The target was the aegerolysin Aa-Pri1, a protein from Agaricomycetes fungi. Its site was a patch of β-strands and neighbouring loops, with a hydrophobic centre and a polar rim.

Target sequence: MDSNKDERAYAQWVIIILHNVGSSPFKIANLGLSWGKLYADGNKDKEVYPSDYNGKTVGPDEKIQINSCGRENASSGTEGSFDIVDPNDGNKTIRHFYWECPWGSKRNTWTPSGSNTKWMVEWSGQNLDSGALGTITVDVLRKGN

Starting design, a 69-residue minibinder: QASREGLRLLERLKDDITYAEAVFIVKLMQRIKAGGGTMEQRLEDARAFMRDNHIAPSKFEEFDDFLRQ

Folding the sequences together gives this model.
Amino acid sequence: MDSNKDERAYAQWVIIILHNVGSSPFKIANLGLSWGKLYADGNKDKEVYPSDYNGKTVGPDEKIQINSCGRENASSGTEGSFDIVDPNDGNKTIRHFYWECPWGSKRNTWTPSGSNTKWMVEWSGQNLDSGALGTITVDVLRKGN
Amino acid sequence: QASREGLRLLERLKDDITYAEAVFIVKLMQRIKAGGGTMEQRLEDARAFMRDNHIAPSKFEEFDDFLRQ
Repeated sequence: MDSNKDERAYAQWVIIILHNVGSSPFKIANLGLSWGKLYADGNKDKEVYPSDYNGKTVGPDEKIQINSCGRENASSGTEGSFDIVDPNDGNKTIRHFYWECPWGSKRNTWTPSGSNTKWMVEWSGQNLDSGALGTITVDVLRKGN
Repeated sequence: QASREGLRLLERLKDDITYAEAVFIVKLMQRIKAGGGTMEQRLEDARAFMRDNHIAPSKFEEFDDFLRQ
């Protein structure tokens, strides 16, 4: 084991930064994990839970950060998904996001899906090769008419 | 830093949509242009973005021009 054990034990990770670049709120829904854990900003040892995010609203110019990594004693990495939804339109899905950062030098997955005619969504920063999935910025904008 | 091509695209878009929407679109087009892959893949990515985000089809020529620069 290397001298910086905490970082190497948590080598499979993703940081997802959701940023509302518009004036209408969106909400986090259906966050869940198949593998790994969520952790507090800047502290992989402080576990947090999907219920800490589900139902949260991201208002104008606000950001929310979702962090996930593998568990220290597990050879599984992190895998999970969530939706962003429109609280002002019956909680209709804006976009669905799935990720996997597998253990064992395998390729990562980041798969946004769905669409909503009233919203624009873009993302960047994902590492789709091996290693950590990285820091992914997701910009979310409700279109104006 | 925005390219001259990116600035031209921004100016043409903002006449028809909000400034925030235009900036959003220019950012995405710059990312598509910088990505790997064939020109055909980039053009299809731009068309898919237009469909998914309901951008007027008349704007495709502007995106095509931007991507080919």

Nothing was measured in the laboratory: all structures and changes in binding are computed predictions.

At the start, the binder's second helix covered target Met120 with Glu21, Phe24 and Ile25, while its Lys27 formed a salt bridge with target Asp139. Every swap was made in the binder, and each candidate was built on the running best and compared with it. Below, Val21 and all residues numbered 95 or higher are the target's.

Candidate 1, lysine 27 to tyrosine with histidine 54 to leucine, gave a large predicted loss. Lys27 had paired with target Asp139, and His54 had rested on Thr117. The variant could not be placed reliably, so its contacts were unknown.

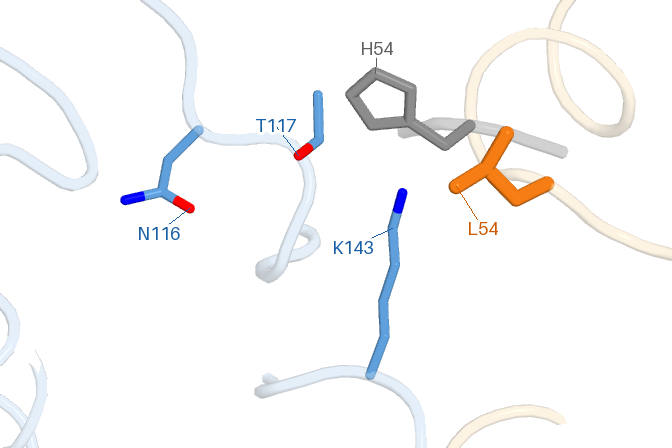
Histidine 54 to leucine beside target Asn116, Thr117 and Lys143, with the old side chain gray, the new one orange and target residues blue. Each close-up shows one of several predicted models, with close polar atoms joined by dashes; the discussion ignores those that don't recur across predictions.

Candidate 2 swapped leucine 28 to lysine and aspartate 64 to alanine, and ranked far higher, becoming the running best. Lys28 kept leucine's packing against target Glu122 and added a salt bridge, a plausible benefit. Position 64 made no lasting contact, but binder Thr18 gained a hydrogen bond to the Asn145 backbone.

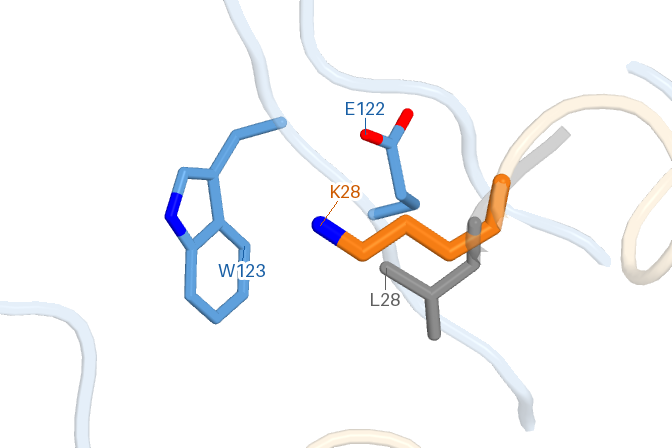
Leucine 28 to lysine beside target Glu122 and Trp123.

With glutamate 21 to lysine and aspartate 52 to glutamate, candidate 3 was predicted to bind far worse. Glu21 had lain against target Lys143 and hydrogen-bonded to the Gly144 backbone, while Asp52's backbone had bonded to Arg95. Repulsion from Lys143 was possible, though no dependable pose emerged.

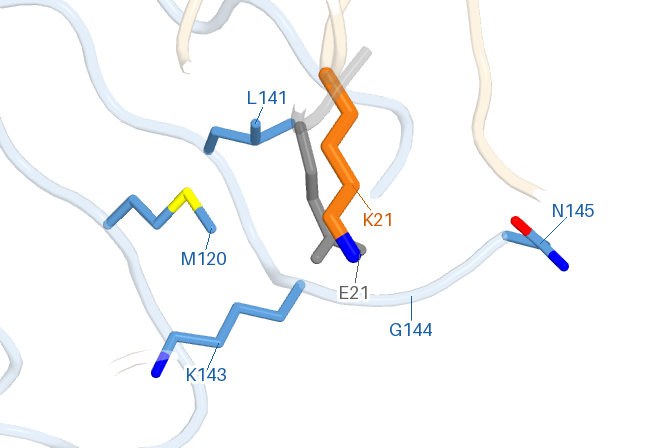
Glutamate 21 to lysine near target Met120, Lys143 and Gly144.

Isoleucine 17 to phenylalanine and lysine 28 to alanine brought candidate 4 a predicted gain, and both were carried forward. Ala28 still touched target Glu122 without the salt bridge, the Lys27 bridge to Asp139 also disappeared, and position 17 made no steady contact before or after. These contacts did not explain the gain.

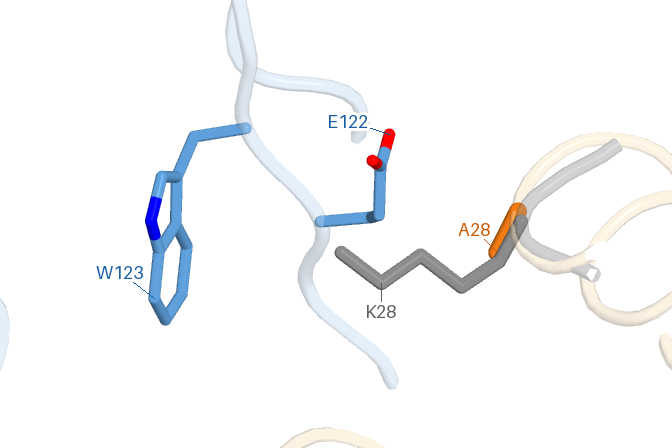
Lysine 28 to alanine beside target Glu122 and Trp123.

Candidate 5, phenylalanine 24 to isoleucine with arginine 42 to lysine, ranked higher and became the running best. Ile24 kept target Val21, Met120, Asp139 and Leu141 but released Val121 and Glu122; position 42 stayed off the interface. The smaller side chain may have let the helix settle, since binder Phe17 now reached Met120, Ala20 met Leu141, and Lys27 regained Asp139.

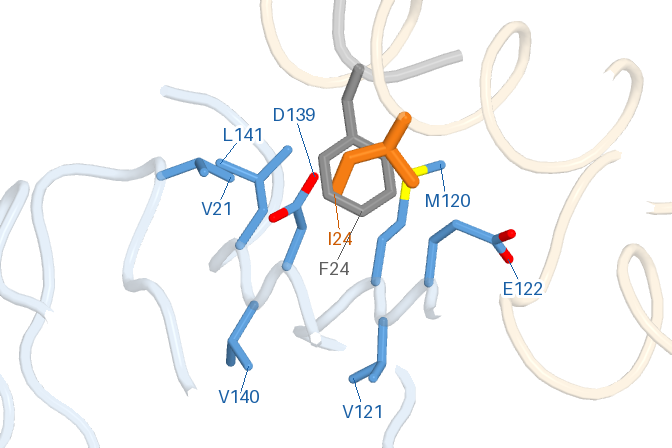
Phenylalanine 24 to isoleucine among target Val21, Met120, Asp139 and Leu141.

In candidate 6, isoleucine 24 to asparagine and asparagine 53 to serine produced a large predicted loss. Asn24 retained only target Leu141, probably being too polar for this patch. The shorter Ser53 lost Met120 and the hydrogen bonds to Arg95 and the Val121 backbone.

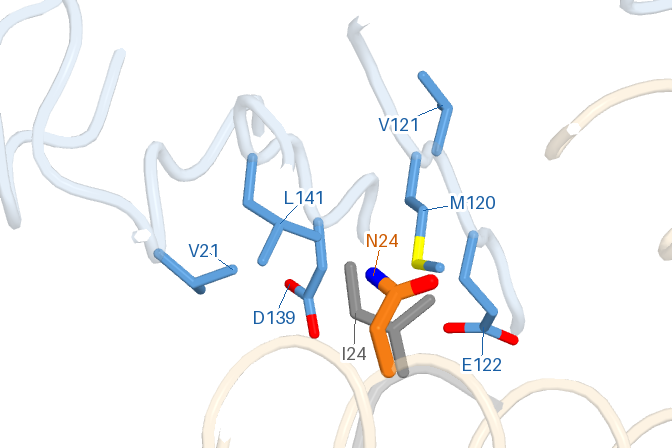
Isoleucine 24 to asparagine among target Val21, Met120 and Leu141.

Candidate 7 combined lysine 27 to alanine with alanine 28 to lysine and ranked lower. The salt bridge to target Asp139 vanished, and Lys28 touched Glu122 without forming one. Moving the charge along the helix apparently did not replace the original pairing.

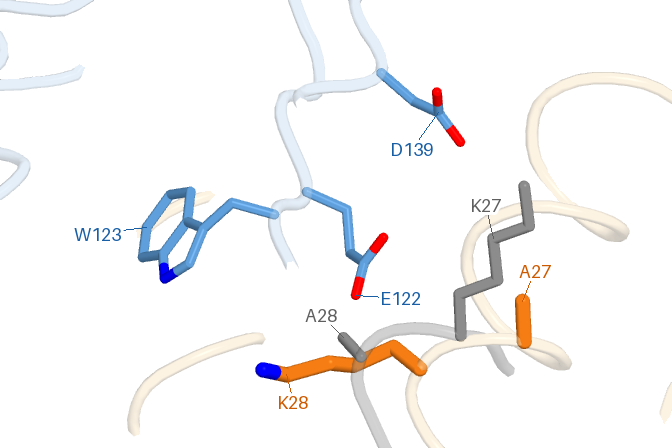
Lysine 27 to alanine and alanine 28 to lysine near target Glu122, Trp123 and Asp139.

Lysine 27 to histidine and histidine 54 to leucine left candidate 8 ranked far lower. His27, shorter and mostly neutral, only grazed target Glu122 and Asp139. Leu54 stayed on Thr117 but lost histidine's packing and hydrogen bond with Ser115. Either swap could have been responsible.

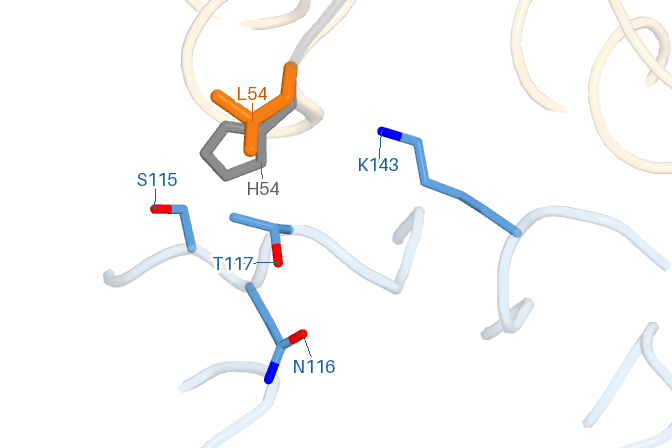
Histidine 54 to leucine beside target Ser115 and Thr117.

Candidate 9, lysine 27 to glutamate with phenylalanine 49 to valine, was predicted to bind far worse. No trustworthy pose was found. Glu27 would have faced the similarly charged target Asp139, while Phe49, which had only brushed Val121 and Glu122, may have supported the binder's own fold.

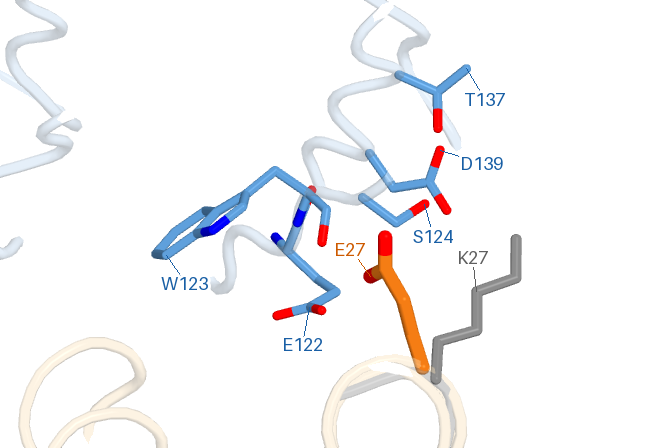
Lysine 27 to glutamate, overlaid on the earlier design's pose, near target Glu122 and Asp139.

For candidate 10, phenylalanine 49 to serine and asparagine 53 to glutamate meant a large predicted loss. Glu53 turned the hydrogen bond with target Arg95 into a salt bridge and kept its other contacts. However, Ser49 left the interface, and binder Ile24, Arg31 and Asp52 lost Val21, Ser124 and Arg95, respectively. The new charge pair seemingly could not compensate.

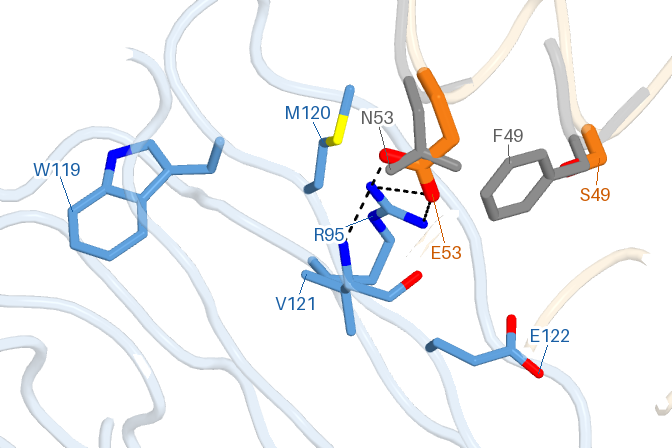
Phenylalanine 49 to serine and asparagine 53 to glutamate near target Arg95, Met120 and Val121.

Candidate 11 returned isoleucine 24 to phenylalanine and alanine 28 to lysine, and ranked lower. Phe24 spread onto target Val121 and Glu122, and Lys28 bonded to Glu122 and the Trp123 backbone. Yet binder Phe17 lost Met120 and Arg31 lost Trp123, suggesting that the bulkier pair displaced other contacts.

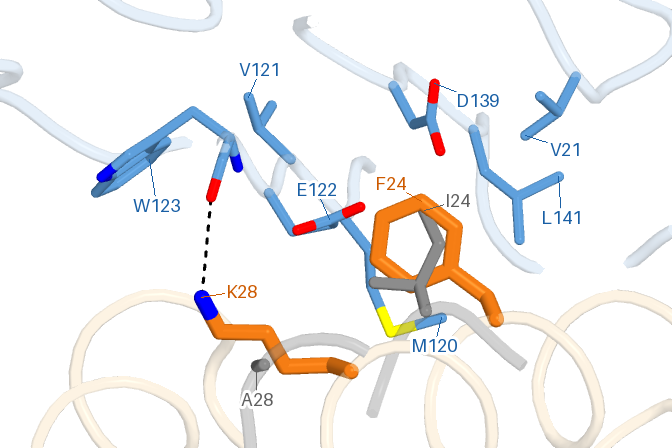
Isoleucine 24 to phenylalanine and alanine 28 to lysine near target Met120, Glu122 and Trp123.

Threonine 18 to asparagine and asparagine 53 to isoleucine gave candidate 12 a large predicted loss. Asn18 merely skimmed target Gly144 and Asn145, without threonine's hydrogen bond. Ile53 still covered Met120, but its nonpolar side chain could not bond to Arg95 or the Val121 backbone.

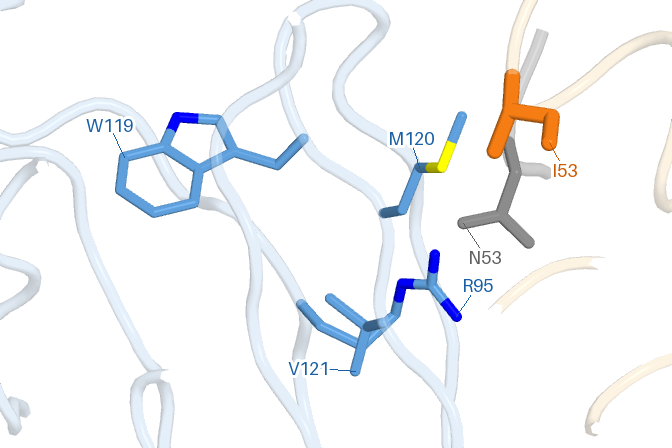
Asparagine 53 to isoleucine beside target Arg95, Met120 and Val121.

Candidate 13, alanine 20 to glutamine with lysine 27 to glutamate, was predicted to bind worse. Gln20 touched target Leu141 as alanine had. Glu27 put a negative charge beside Asp139, and this reversal from attraction to repulsion was the likelier cause.

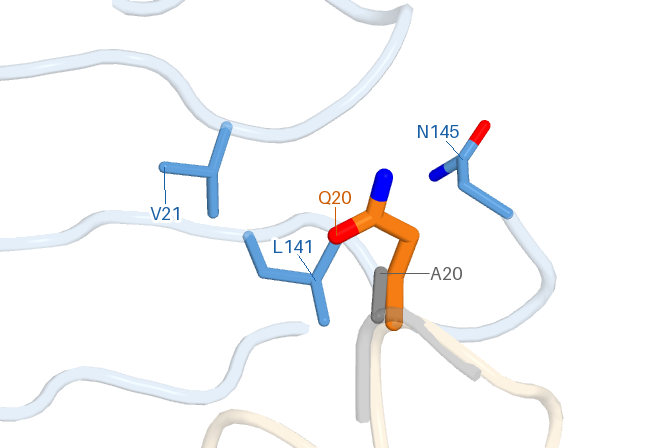
Alanine 20 to glutamine near target Val21, Leu141 and Asn145.

With glutamate 21 to arginine and alanine 28 to leucine, candidate 14 ranked far lower. Glu21 had contacted target Met120, Leu141, Lys143 and Gly144, and Ala28 had touched Glu122, but the variant's placement was uncertain. As in candidate 3, a positive charge near Lys143 may have been unfavorable.

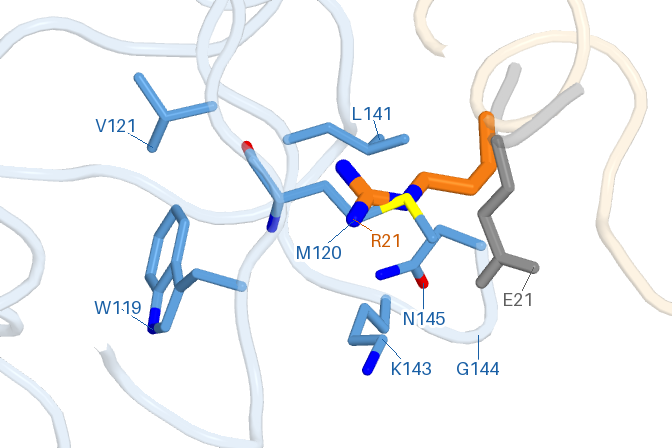
Glutamate 21 to arginine, overlaid on the earlier design's pose, near target Met120, Lys143 and Gly144.

Candidate 15 swapped alanine 28 to lysine and histidine 54 to asparagine, for a large predicted loss. Lys28 formed no salt bridge with target Glu122, and the smaller Asn54 kept Thr117 but lost Ser115. Binder Phe17 also left Met120, so both the loop and the central patch may have suffered.

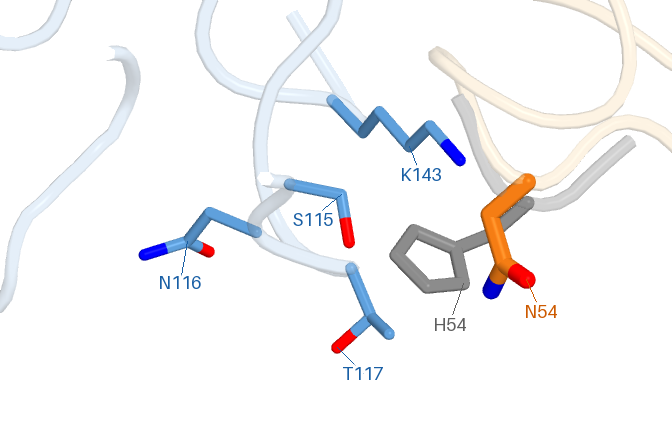
Histidine 54 to asparagine beside target Ser115 and Thr117.

Isoleucine 24 to phenylalanine with aspartate 45 to alanine, candidate 16, ranked lower. Position 45 had no steady contact either way. Phe24 again reached target Val121 and Glu122, but binder Phe17 and Ala20 lost their hydrophobic contacts, and Arg31 replaced Lys27 at Asp139. The ring probably disturbed the seating of the helix.

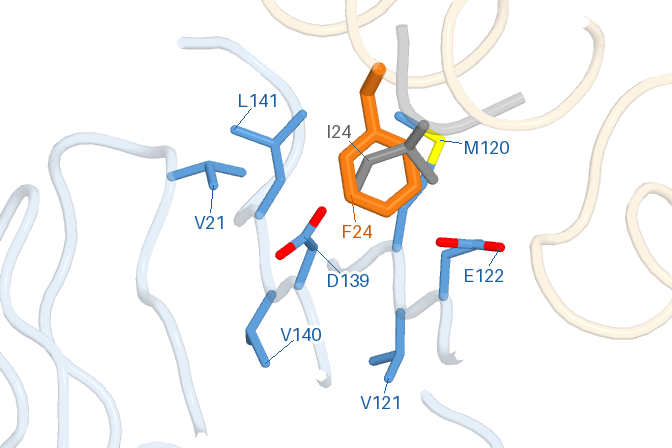
Isoleucine 24 to phenylalanine among target Met120, Val121, Glu122 and Asp139.

Candidate 17, alanine 2 to leucine with histidine 54 to phenylalanine, was predicted to bind better and became the running best. Position 2 stayed off the interface. Phe54 gave up the hydrogen bond to target Ser115 but lay across Ser115, Asn116 and Thr117, so broader coverage of this loop may have outweighed that bond.

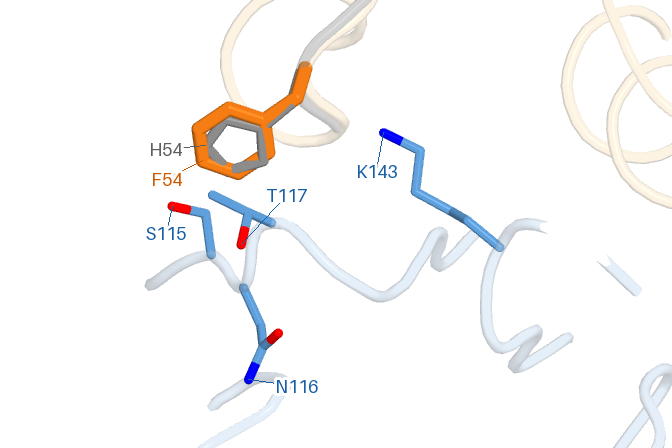
Histidine 54 to phenylalanine beside target Ser115, Asn116 and Thr117.

In candidate 18, alanine 28 to lysine and phenylalanine 54 to histidine brought a large predicted loss. His54 recovered the hydrogen bond to target Ser115 but lost Asn116 and its backbone bond to Lys143. Lys28 added no salt bridge, and binder Phe17 again left Met120.

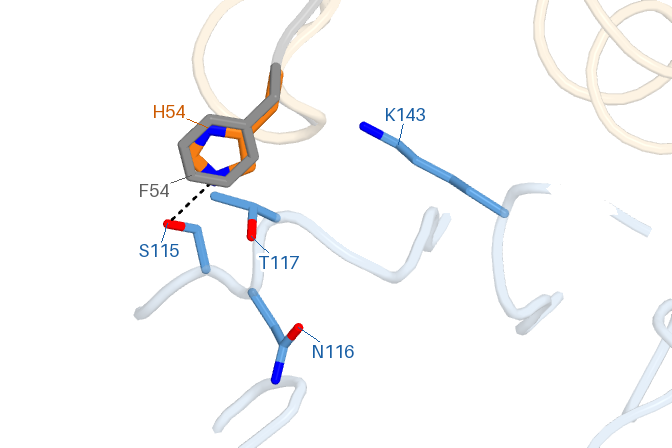
Phenylalanine 54 to histidine beside target Ser115, Asn116 and Lys143.

Candidate 19 paired lysine 27 to arginine with alanine 28 to lysine and ranked far lower. Arg27 preserved the bridge to target Asp139, and Lys28 simply rested on Glu122. As in candidates 15 and 18, binder Phe17 lost Met120, Ile24 lost Asp139, and Arg31 lost its bond to the Trp123 backbone, which cast suspicion on the shared Lys28.

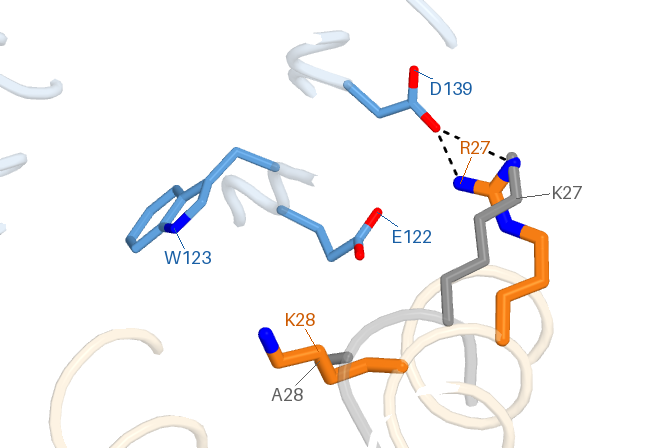
Lysine 27 to arginine and alanine 28 to lysine near target Glu122, Trp123 and Asp139.

The overall best was candidate 17, which ranked far higher than the start and had a confidently predicted interface. It differed from the start by Leu2, Phe17, Ile24, Ala28, Lys42, Phe54 and Ala64.

Final sequence: QLSREGLRLLERLKDDFTYAEAVIIVKAMQRIKAGGGTMEQKLEDARAFMRDNFIAPSKFEEFADFLRQ

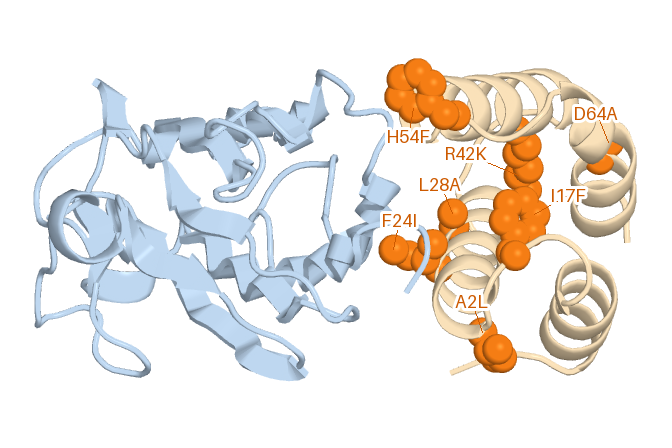
The whole final complex, with the target pale blue, the binder pale orange and side chains that differ from the start as orange spheres.

Because swaps came in pairs, preferences at single positions remained inferences. The predictions favored hydrophobic cover for target Met120 and Leu141, supplied by binder Phe17, Ala20, Ile24 and Ile25, with a branched aliphatic residue at 24. Around this centre they favored binder Glu21 beside Lys143, Lys27 opposite Asp139, Thr18 against the target's C-terminus, and the Asn53 amide bonding to Arg95 and the Val121 backbone. A phenyl ring at 54 suited the loop from Ser115 to Thr117. A small residue at 28 appeared to leave room for binder Arg31 to reach Glu122 and Trp123.

The predictions argued against a positive charge at binder position 21, an acidic or neutral residue at 27, a polar or bulky aromatic one at 24, and replacement of Phe49 or Asn53. Lysine at 28 accompanied a large predicted gain when it replaced leucine, but every candidate that put it in place of alanine ranked lower. On this target, an extra local contact seemed not to be worth loosening the rest of the interface.